Mutants of a minibinder designed against an archaeal flavodoxin family protein

The binder covered a surface of the target, an archaeal flavodoxin family protein, made up of two helices, a strand and adjoining loops, where hydrophobic side chains lay among charged ones. All structures and outcomes described here were computed, and none was measured in a laboratory.

Target sequence: MYVLGVCGSPRKDGNTSVLMKEVLNGIEGEKEFISLAGLKINPCISCDRCWKENVDCVVEDDIKKIILKLEMCDAVVLGSPCYFKSVSAQLKMLMDRTVSIYSKETLKNKVGAAVVTQDVKGLGGIVVAHTIRNFYETHKILYAGGVIGEGGAEMGNIRNDEEAMKAASILAERVNELLKR

Starting binder sequence: NEEDEEEDKKIAKEALEEAKKKIAKAETPEEENEIAGDIMKKAMYKSKSGMGDAIKQLYYAITKIMAERAKAR

Predicted structure:
């Protein structure tokens, strides 16, 4: 089993990363964690060359190798802070660039989980988890569920969100069981 | 306010009972996810509390139900 975590937070080692690693630590197999923070990433430019010409994405940056890892994994955990009830711009760039592999259906039947962090309580985090779920379902990835934590501004404070820590363990268990199916 | 939070608790309680009944009849994890998504969408639409505590608890409770069923398979 190869499990890929991709953190869309613009902060390295923030609360989103901590909560994602809690989920990953409970999943069996080889795990890789990639932070999008500081990587050279660009939006899709809507050139349509990938699907019209049946070639890889023509935009050269760090997203290309992340897409290859997505194709290789058995499970993926995408994480994002809640920004205006949406994913981060960084994660959205990755999501949009997967149009380059959409028609190949290379992500089909993988297992996907969502991790979301928010500074304040509210329904925004569930909206973000649903957005990530919609991305998974578009690629025919089986959704395992999501965790929404509140950590505030302090790095690592998410560990004090006992409900989120417990939910992370339960989510990892579901990922493990779905991988066995 | 407190009235909004109590209404959310009622919404979550009713949604959870619906989830238990419908998910028990699901044959595949894909069906479970569809049921869960519909229930959460309706609960979020009805919610009046800006805090969202009861609705988040509902989300986790549904995930726990599905995780326990996955173990049984």
């Amino acid at each position: 089993m190869y499990v890929l975590g991709v953190c869309g937070s613009p902060r390295k080692d923030g609360n989103t990363s901590v909560l994602m690693k809690e989920v990953l630590n409970g999943i069996e197999g080889e795990k890789e964690f990639i932070s999008l923070a500081g990587l050279k990433i660009n939006p899709c430019i809507s050139c349509d060359r990938c699907w019209k010409e049946n070639v890889d994405c023509v935009v050269e940056d760090d997203i290309k190798k992340i897409i290859l890892k997505l194709e290789m994994c058995d499970a993926v955990v995408l994480g994002s802070p809640c920004y205006f009830k949406s994913v981060s711009a960084q994660l959205k760039m990755l999501m949009d660039r997967t149009v380059s592999i959409y028609s190949k259906e290379t992500l089909k039947n993988k297992v996907g989980a969502a991790v979301v962090t928010q500074d304040v309580k509210g329904l925004g985090g569930i909206v973000v988890a649903h957005t990530i779920r919609n991305f998974y379902e578009t690629h025919k990835i089986l959704y395992a569920g999501g965790v929404i934590g509140e950590g505030g501004a302090e790095m690592g404070n998410i560990r004090n969100d006992e409900e989120a820590m417990k939910a992370a363990s339960i989510l990892a268990e579901r990922v493990n069981e779905l991988l066995k199916r | 306010n407190e009235e909004d939070e109590e209404e959310d608790k009622k919404i979550a309680k009713e949604a959870l009972e619906e989830a238990k009944k419908k998910i028990a009849k699901a044959e595949t994890p894909e069906e479970e996810n569809e049921i869960a998504g519909d229930i959460m969408k309706k609960a979020m639409y009805k919610s009046k509390s800006g805090m969202g505590d009861a609705i988040k608890q509902l989300y986790y409770a549904i995930t726990k139900i599905m995780a326990e069923r996955a173990k049984a398979r």

Residues cited with numbers up to 73 belong to the binder, and those above 100 to the target. Each mutant was made from and compared with the baseline, the best design up to that point.

(1) I would call Y59Q a heavy loser for predicted binding. Tyr59, in binder helix 3, had hydrogen-bonded to target Tyr143 and the Gly146 backbone while lying against Gly146 and Ile148. With glutamine, the binder could not be placed reliably, suggesting that a flexible amide could not replace a ring that supplied both packing and a well-positioned hydroxyl.

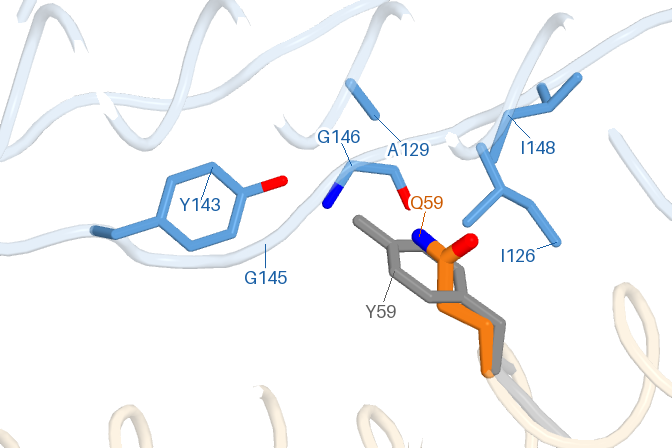
Y59Q overlaid on the earlier pose, with the old side chain gray, the new one orange and target residues, including Tyr143, Gly146 and Ile148, blue. The close-ups each come from a single predicted structure, whose polar contacts are dashed; the text counts only contacts that most of the models share.

(2) A70F was evaluated for its effect on binding, and the prediction was neutral. Ala70, late in helix 3, touched target Glu177, and phenylalanine also reached Leu178 and Arg181. Target Arg174 gained a hydrogen bond with the Met66 backbone and lost one with Asn33. The wider contact brought no net benefit, and alanine stayed.

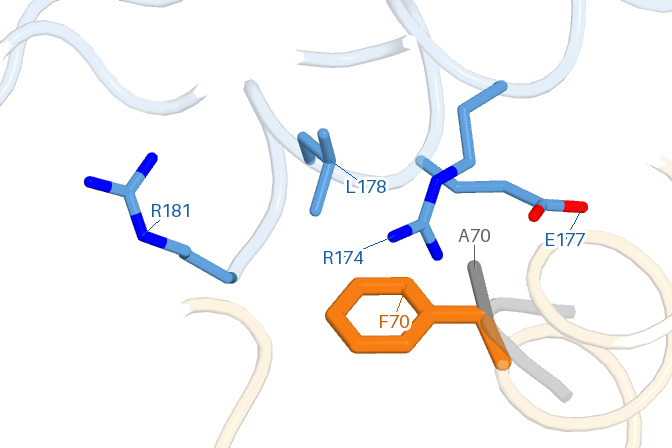
A70F with target Arg174, Glu177, Leu178 and Arg181.

(3) Predicted target engagement fell sharply with Y60L. Tyr60 in helix 3 had hydrogen-bonded to the backbone of target Ile148 and rested on Glu163 and Ala167, linking strand and helix. The mutant had no dependable docked position, probably because leucine lacked both the reach and the hydroxyl.

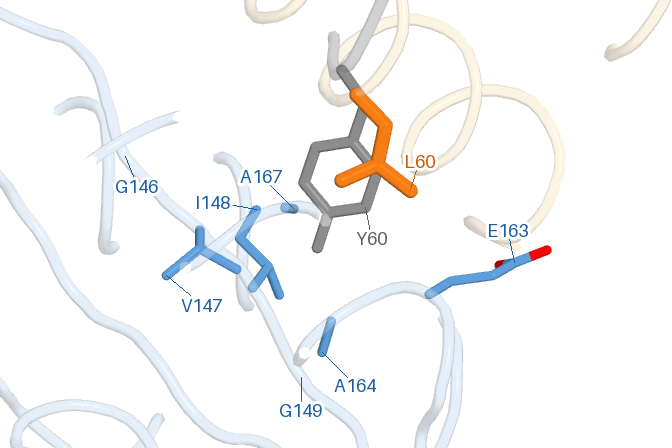
Y60L with target Val147, Ile148, Glu163 and Ala167.

(4) What M44F did to modelled binding was reduce it. Met44 in helix 2 had leaned on target Ile126, and with phenylalanine the binding arrangement became uncertain. Both side chains are hydrophobic, so the rigid ring may simply have been the wrong shape.

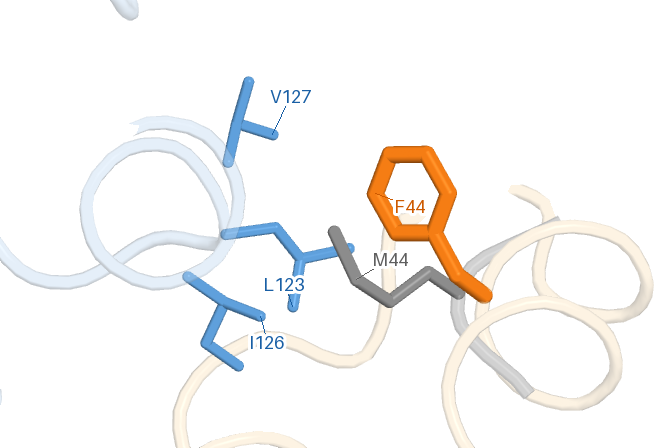
M44F overlaid on the earlier pose, with target Leu123, Ile126 and Val127.

(5) I would call M66Q neutral for predicted binding. Glutamine lay against target Arg174 as Met66 in helix 3 had, implying that this contact did not require a hydrophobic side chain. Tyr60 gained contact with target Val147, while Asn33 lost its hydrogen bond to Arg174. Methionine was retained.

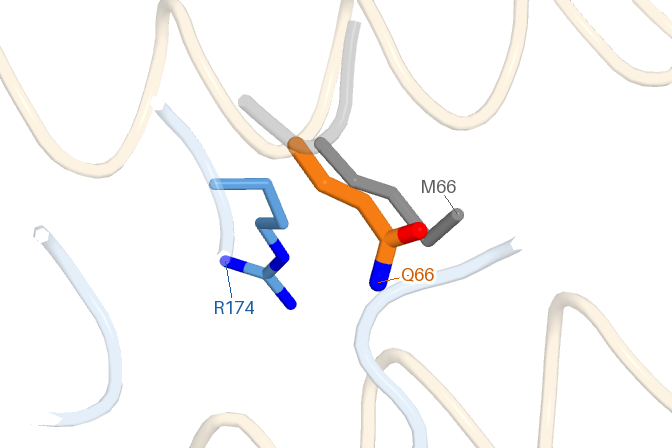
M66Q with target Arg174.

(6) When G37E was evaluated, the computed effect on binding was favorable. Gly37 in helix 2 had only grazed target Arg133, whereas glutamate lay against it and formed a salt bridge. Glu34 also paired with Arg133, although close to the like-charged Glu137, and Met44 reached Leu123. These gains apparently outweighed losing the Asn33 backbone hydrogen bond to Arg133 and the Lys56 salt bridge to Glu163. G37E entered the baseline.

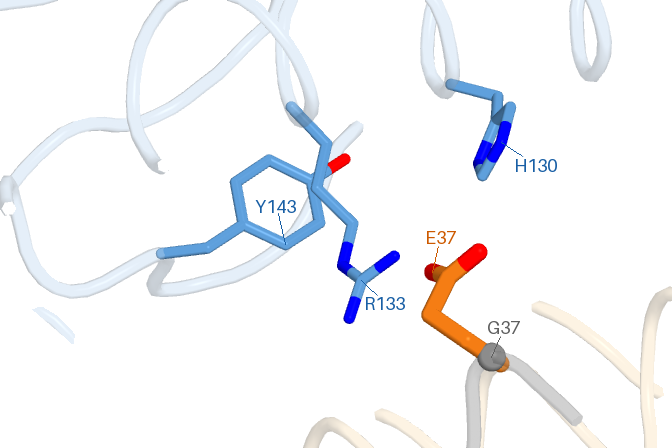
G37E with target His130, Arg133 and Tyr143.

(7) Expected target engagement was reduced by E32Q/Y60S. Glu32 in helix 2 had formed a salt bridge with target Arg174, and Tyr60 had engaged Ile148, Glu163 and Ala167. Neither replacement held a lasting contact, and the binder sat differently. Both losses were plausible causes, and this mutant could not separate them.

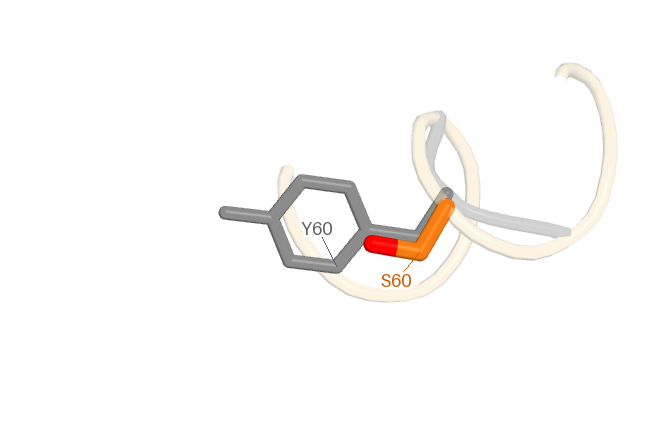
Y60S, with the old binder overlaid on the new pose and no target residue near enough to draw.

(8) What K21E did to predicted binding was essentially nothing. Neither lysine nor glutamate at this helix 1 position made persistent contact with the target, which probably explained why charge reversal was tolerated. The mutation was not kept.

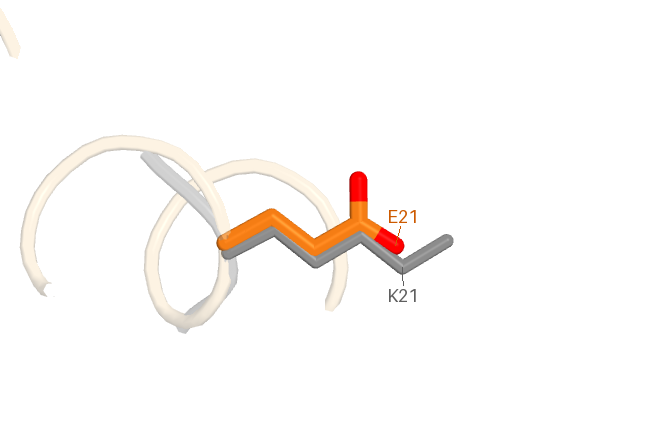
K21E, with no target residue near enough to draw.

(9) I would call E32Q alone a loser for predicted binding. The uncharged amide only brushed target Arg174, where glutamate had formed a salt bridge, and Lys56 lost a salt bridge to target Asp161. Because glutamine and glutamate are similar in size, the charge appeared to be what mattered.

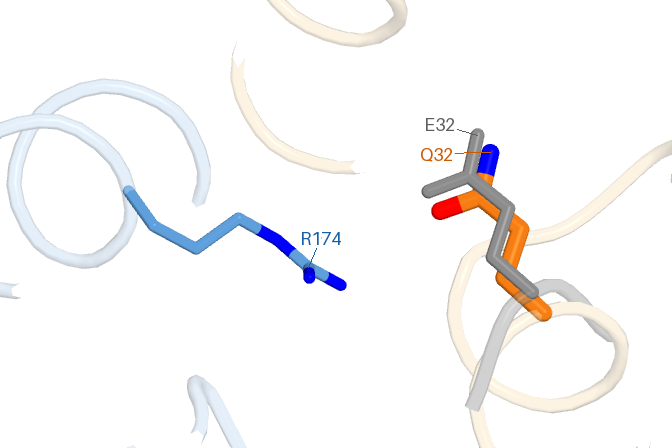
E32Q with target Arg174.

(10) M44I was evaluated next, and the binding prediction was unfavorable. Methionine had spanned target Leu123 and Ile126, but the shorter, branched isoleucine met only Ile126. The Glu34–Arg133 and Lys56–Asp161 salt bridges disappeared, although Ile55 reached Ile126 and Lys56 paired with Glu163. Together with M44F, this suggested that the patch suited a long, flexible side chain.

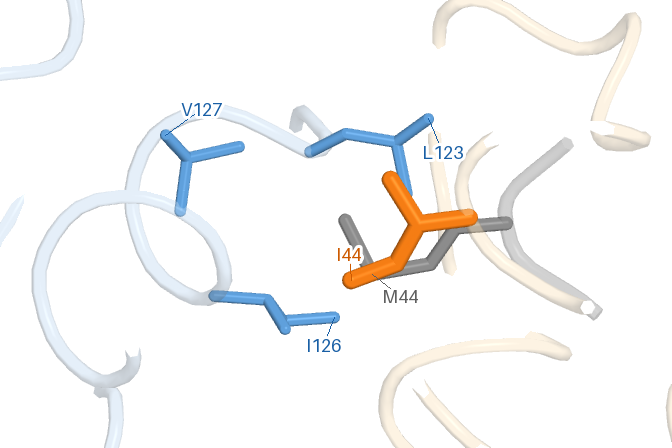
M44I with target Leu123, Ile126 and Val127.

(11) Modelled target engagement dropped below the baseline with K56L. Lys56 in helix 3 had formed salt bridges with target Glu150 and Asp161 and a hydrogen bond to the Ile148 backbone. Leucine could make none of these, and it touched target His130 in an altered binding orientation, which may have fitted less well.

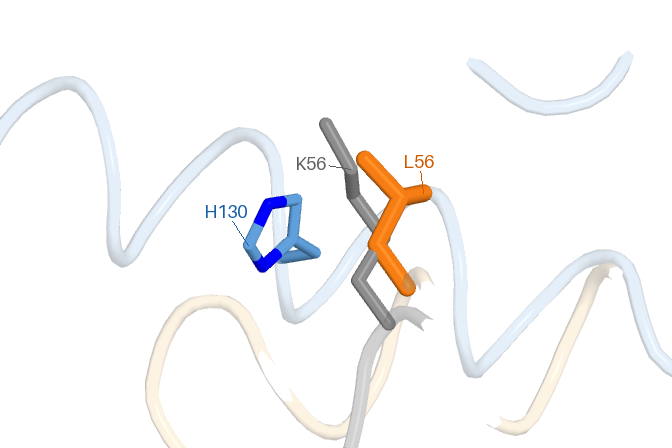
K56L with target His130, the old binder overlaid on the new pose.

(12) What M66W did to expected binding was weaken it. Methionine had rested on target Arg174, whereas tryptophan met Tyr143. Despite some gains elsewhere, including Ile55 against Ile126, Pro29 came away from target Leu142 and Leu178, and Glu30 from Leu142. Since glutamine had been tolerated here, the indole's bulk probably displaced the start of helix 2.

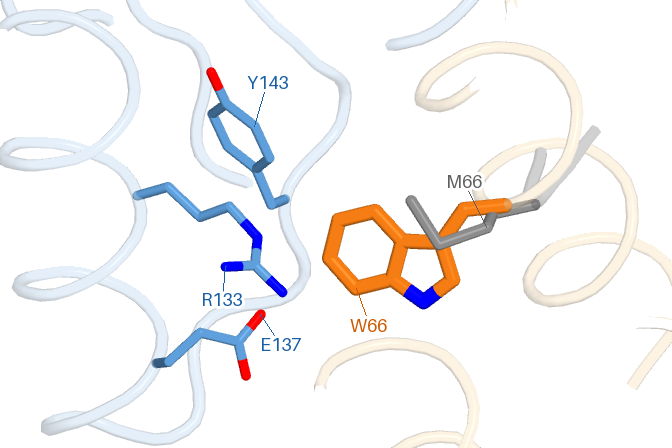
M66W with target Arg133, Glu137 and Tyr143, the old binder overlaid on the new pose.

(13) I would call M51E/Q57K a winner for predicted binding. In the loop before helix 3, Glu51 preserved methionine's contact with target Lys121 and its backbone-to-backbone hydrogen bond with Gly122. Lys57 lay against target Glu163, to which Gln57 had hydrogen-bonded, and Glu34 lost its salt bridge to Arg133. Each new charge sat beside an opposite one, which may have helped, but no new salt bridge appeared and neither mutation was tested alone. Both were carried forward.

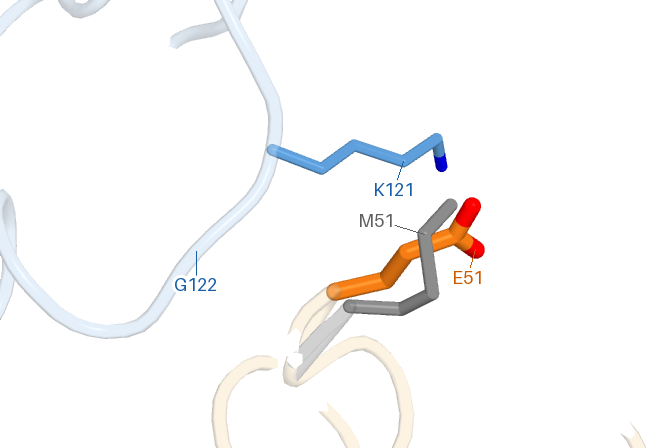
M51E with target Lys121 and Gly122.

(14) On evaluation, the predicted effect of K56I on binding was neutral. Isoleucine gave up the lysine's interactions with target Ile148, Glu150 and Asp161 and settled against Ile126. Hydrophobic contact may have compensated, although the contacts did not fully explain why leucine had fared worse on the earlier baseline. Lys56 remained.

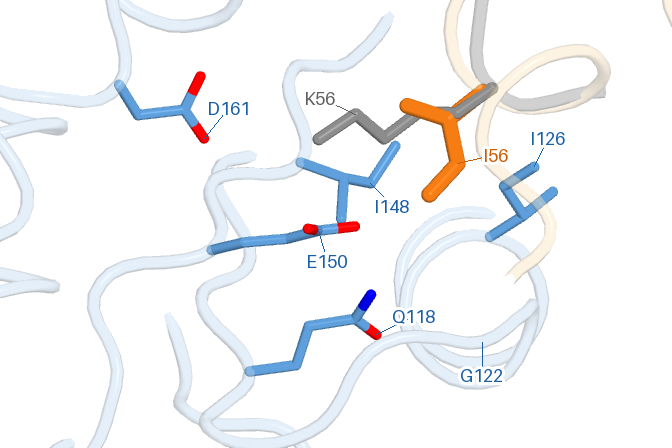
K56I with target Ile126, Ile148, Glu150 and Asp161.

(15) Computed target engagement was greatly reduced by P29E. Pro29, at the start of helix 2, had nestled against target Leu142 and Leu178, whereas glutamate scarcely reached Leu142. Glu30 also lost Leu142, and both Glu32 and Asn33 lost their polar links to Arg174. A charged side chain seemed poorly suited to this hydrophobic patch.

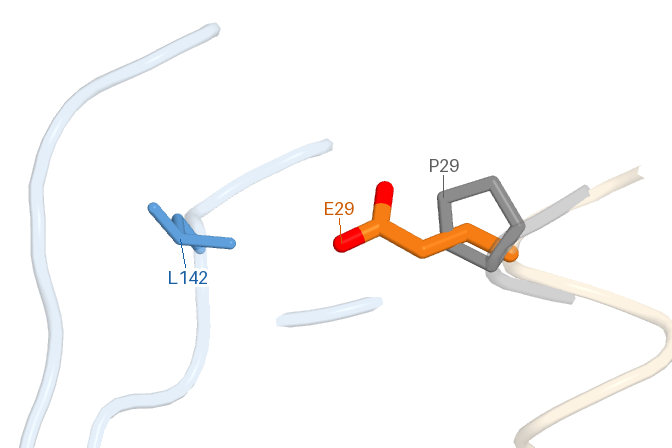
P29E with target Leu142, the old binder overlaid on the new pose.

(16) What K56P/K57R did to predicted binding was reduce it severely. Lys56 had engaged target Ile148, Glu150 and Asp161, and Lys57 had touched Glu163, but the mutant yielded no trustworthy placement. Proline lacks a backbone amide hydrogen and could have disrupted helix 3, although its effect was not separated from that of the arginine.

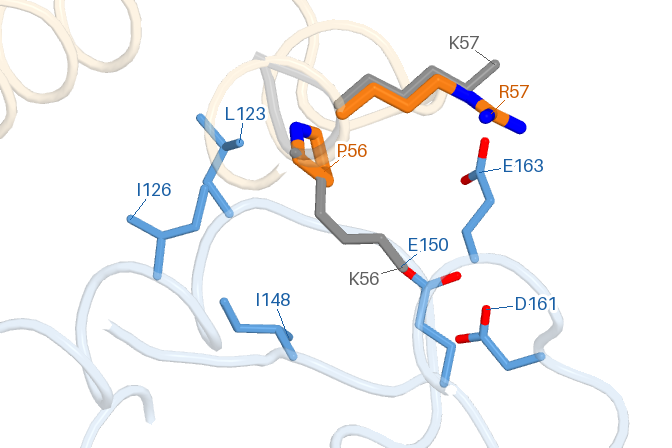
K56P/K57R overlaid on the earlier pose, with target Ile148, Glu150, Asp161 and Glu163.

(17) I would call A67L a winner for modelled binding. Ala67 in helix 3 had touched target Arg174, and leucine instead lay against Glu173 and Glu177, probably covering the nonpolar stems of their side chains. Lys56 exchanged its bonds to Asp161 and the Ile148 backbone for a salt bridge with Glu163, and Asn33 lost its hydrogen bond to Arg174. A67L was kept.

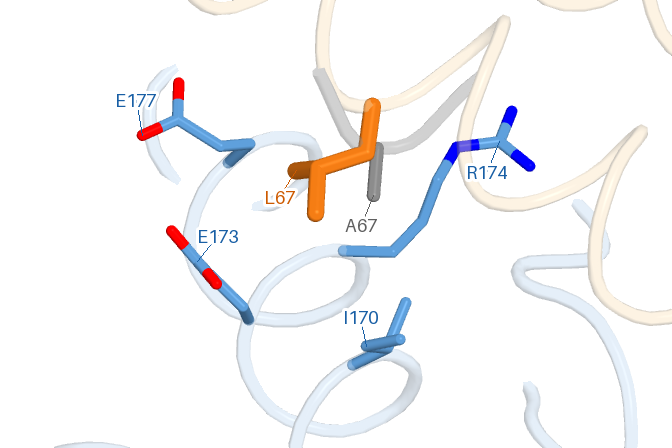
A67L with target Ile170, Glu173, Arg174 and Glu177.

The best design overall was G37E/M51E/Q57K/A67L. Its interface was modelled with confidence, and its predicted binding was far better than that of the starting design.

Final binder sequence: NEEDEEEDKKIAKEALEEAKKKIAKAETPEEENEIAEDIMKKAMYKSKSGEGDAIKKLYYAITKIMLERAKAR

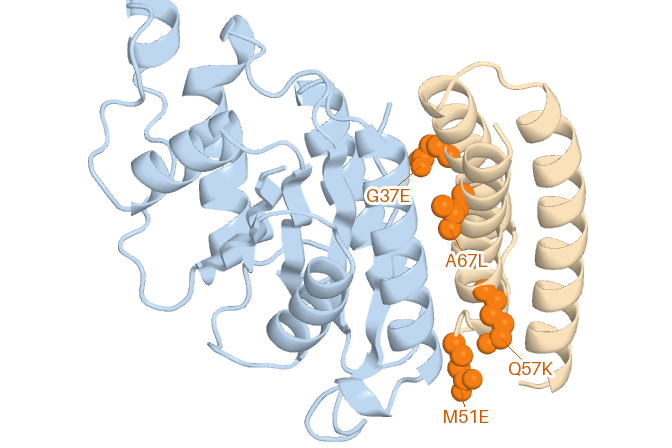
The final complex, with the target pale blue, the binder pale orange and side chains that differ from the start shown as orange spheres.

Taken together, the predictions favored a binder anchored by Tyr59 and Tyr60, whose rings packed on the target strand while their hydroxyls bonded to its backbone. On the hydrophobic patches, they favored compact Pro29 against target Leu142 and Leu178, and flexible Met44 against Leu123 and Ile126. Leucine at position 67 did better than alanine along the helix bearing target Glu173 and Glu177, whereas extra bulk at position 70 added nothing.

The predictions also favored complementary charge, with Glu37 facing target Arg133 and, as a pair, Glu51 and Lys57 facing Lys121 and Glu163, the lysine forming a salt bridge in the final model. Glutamate was preferred to glutamine at position 32, although its bridge to Arg174 was absent from the final interface. Position 56 accepted lysine or isoleucine, and position 66 methionine or glutamine. The changes they disfavored were replacing either tyrosine with a smaller side chain, an acid at 29, a ring or branch at 44, tryptophan at 66, leucine at 56 and, probably, proline within helix 3.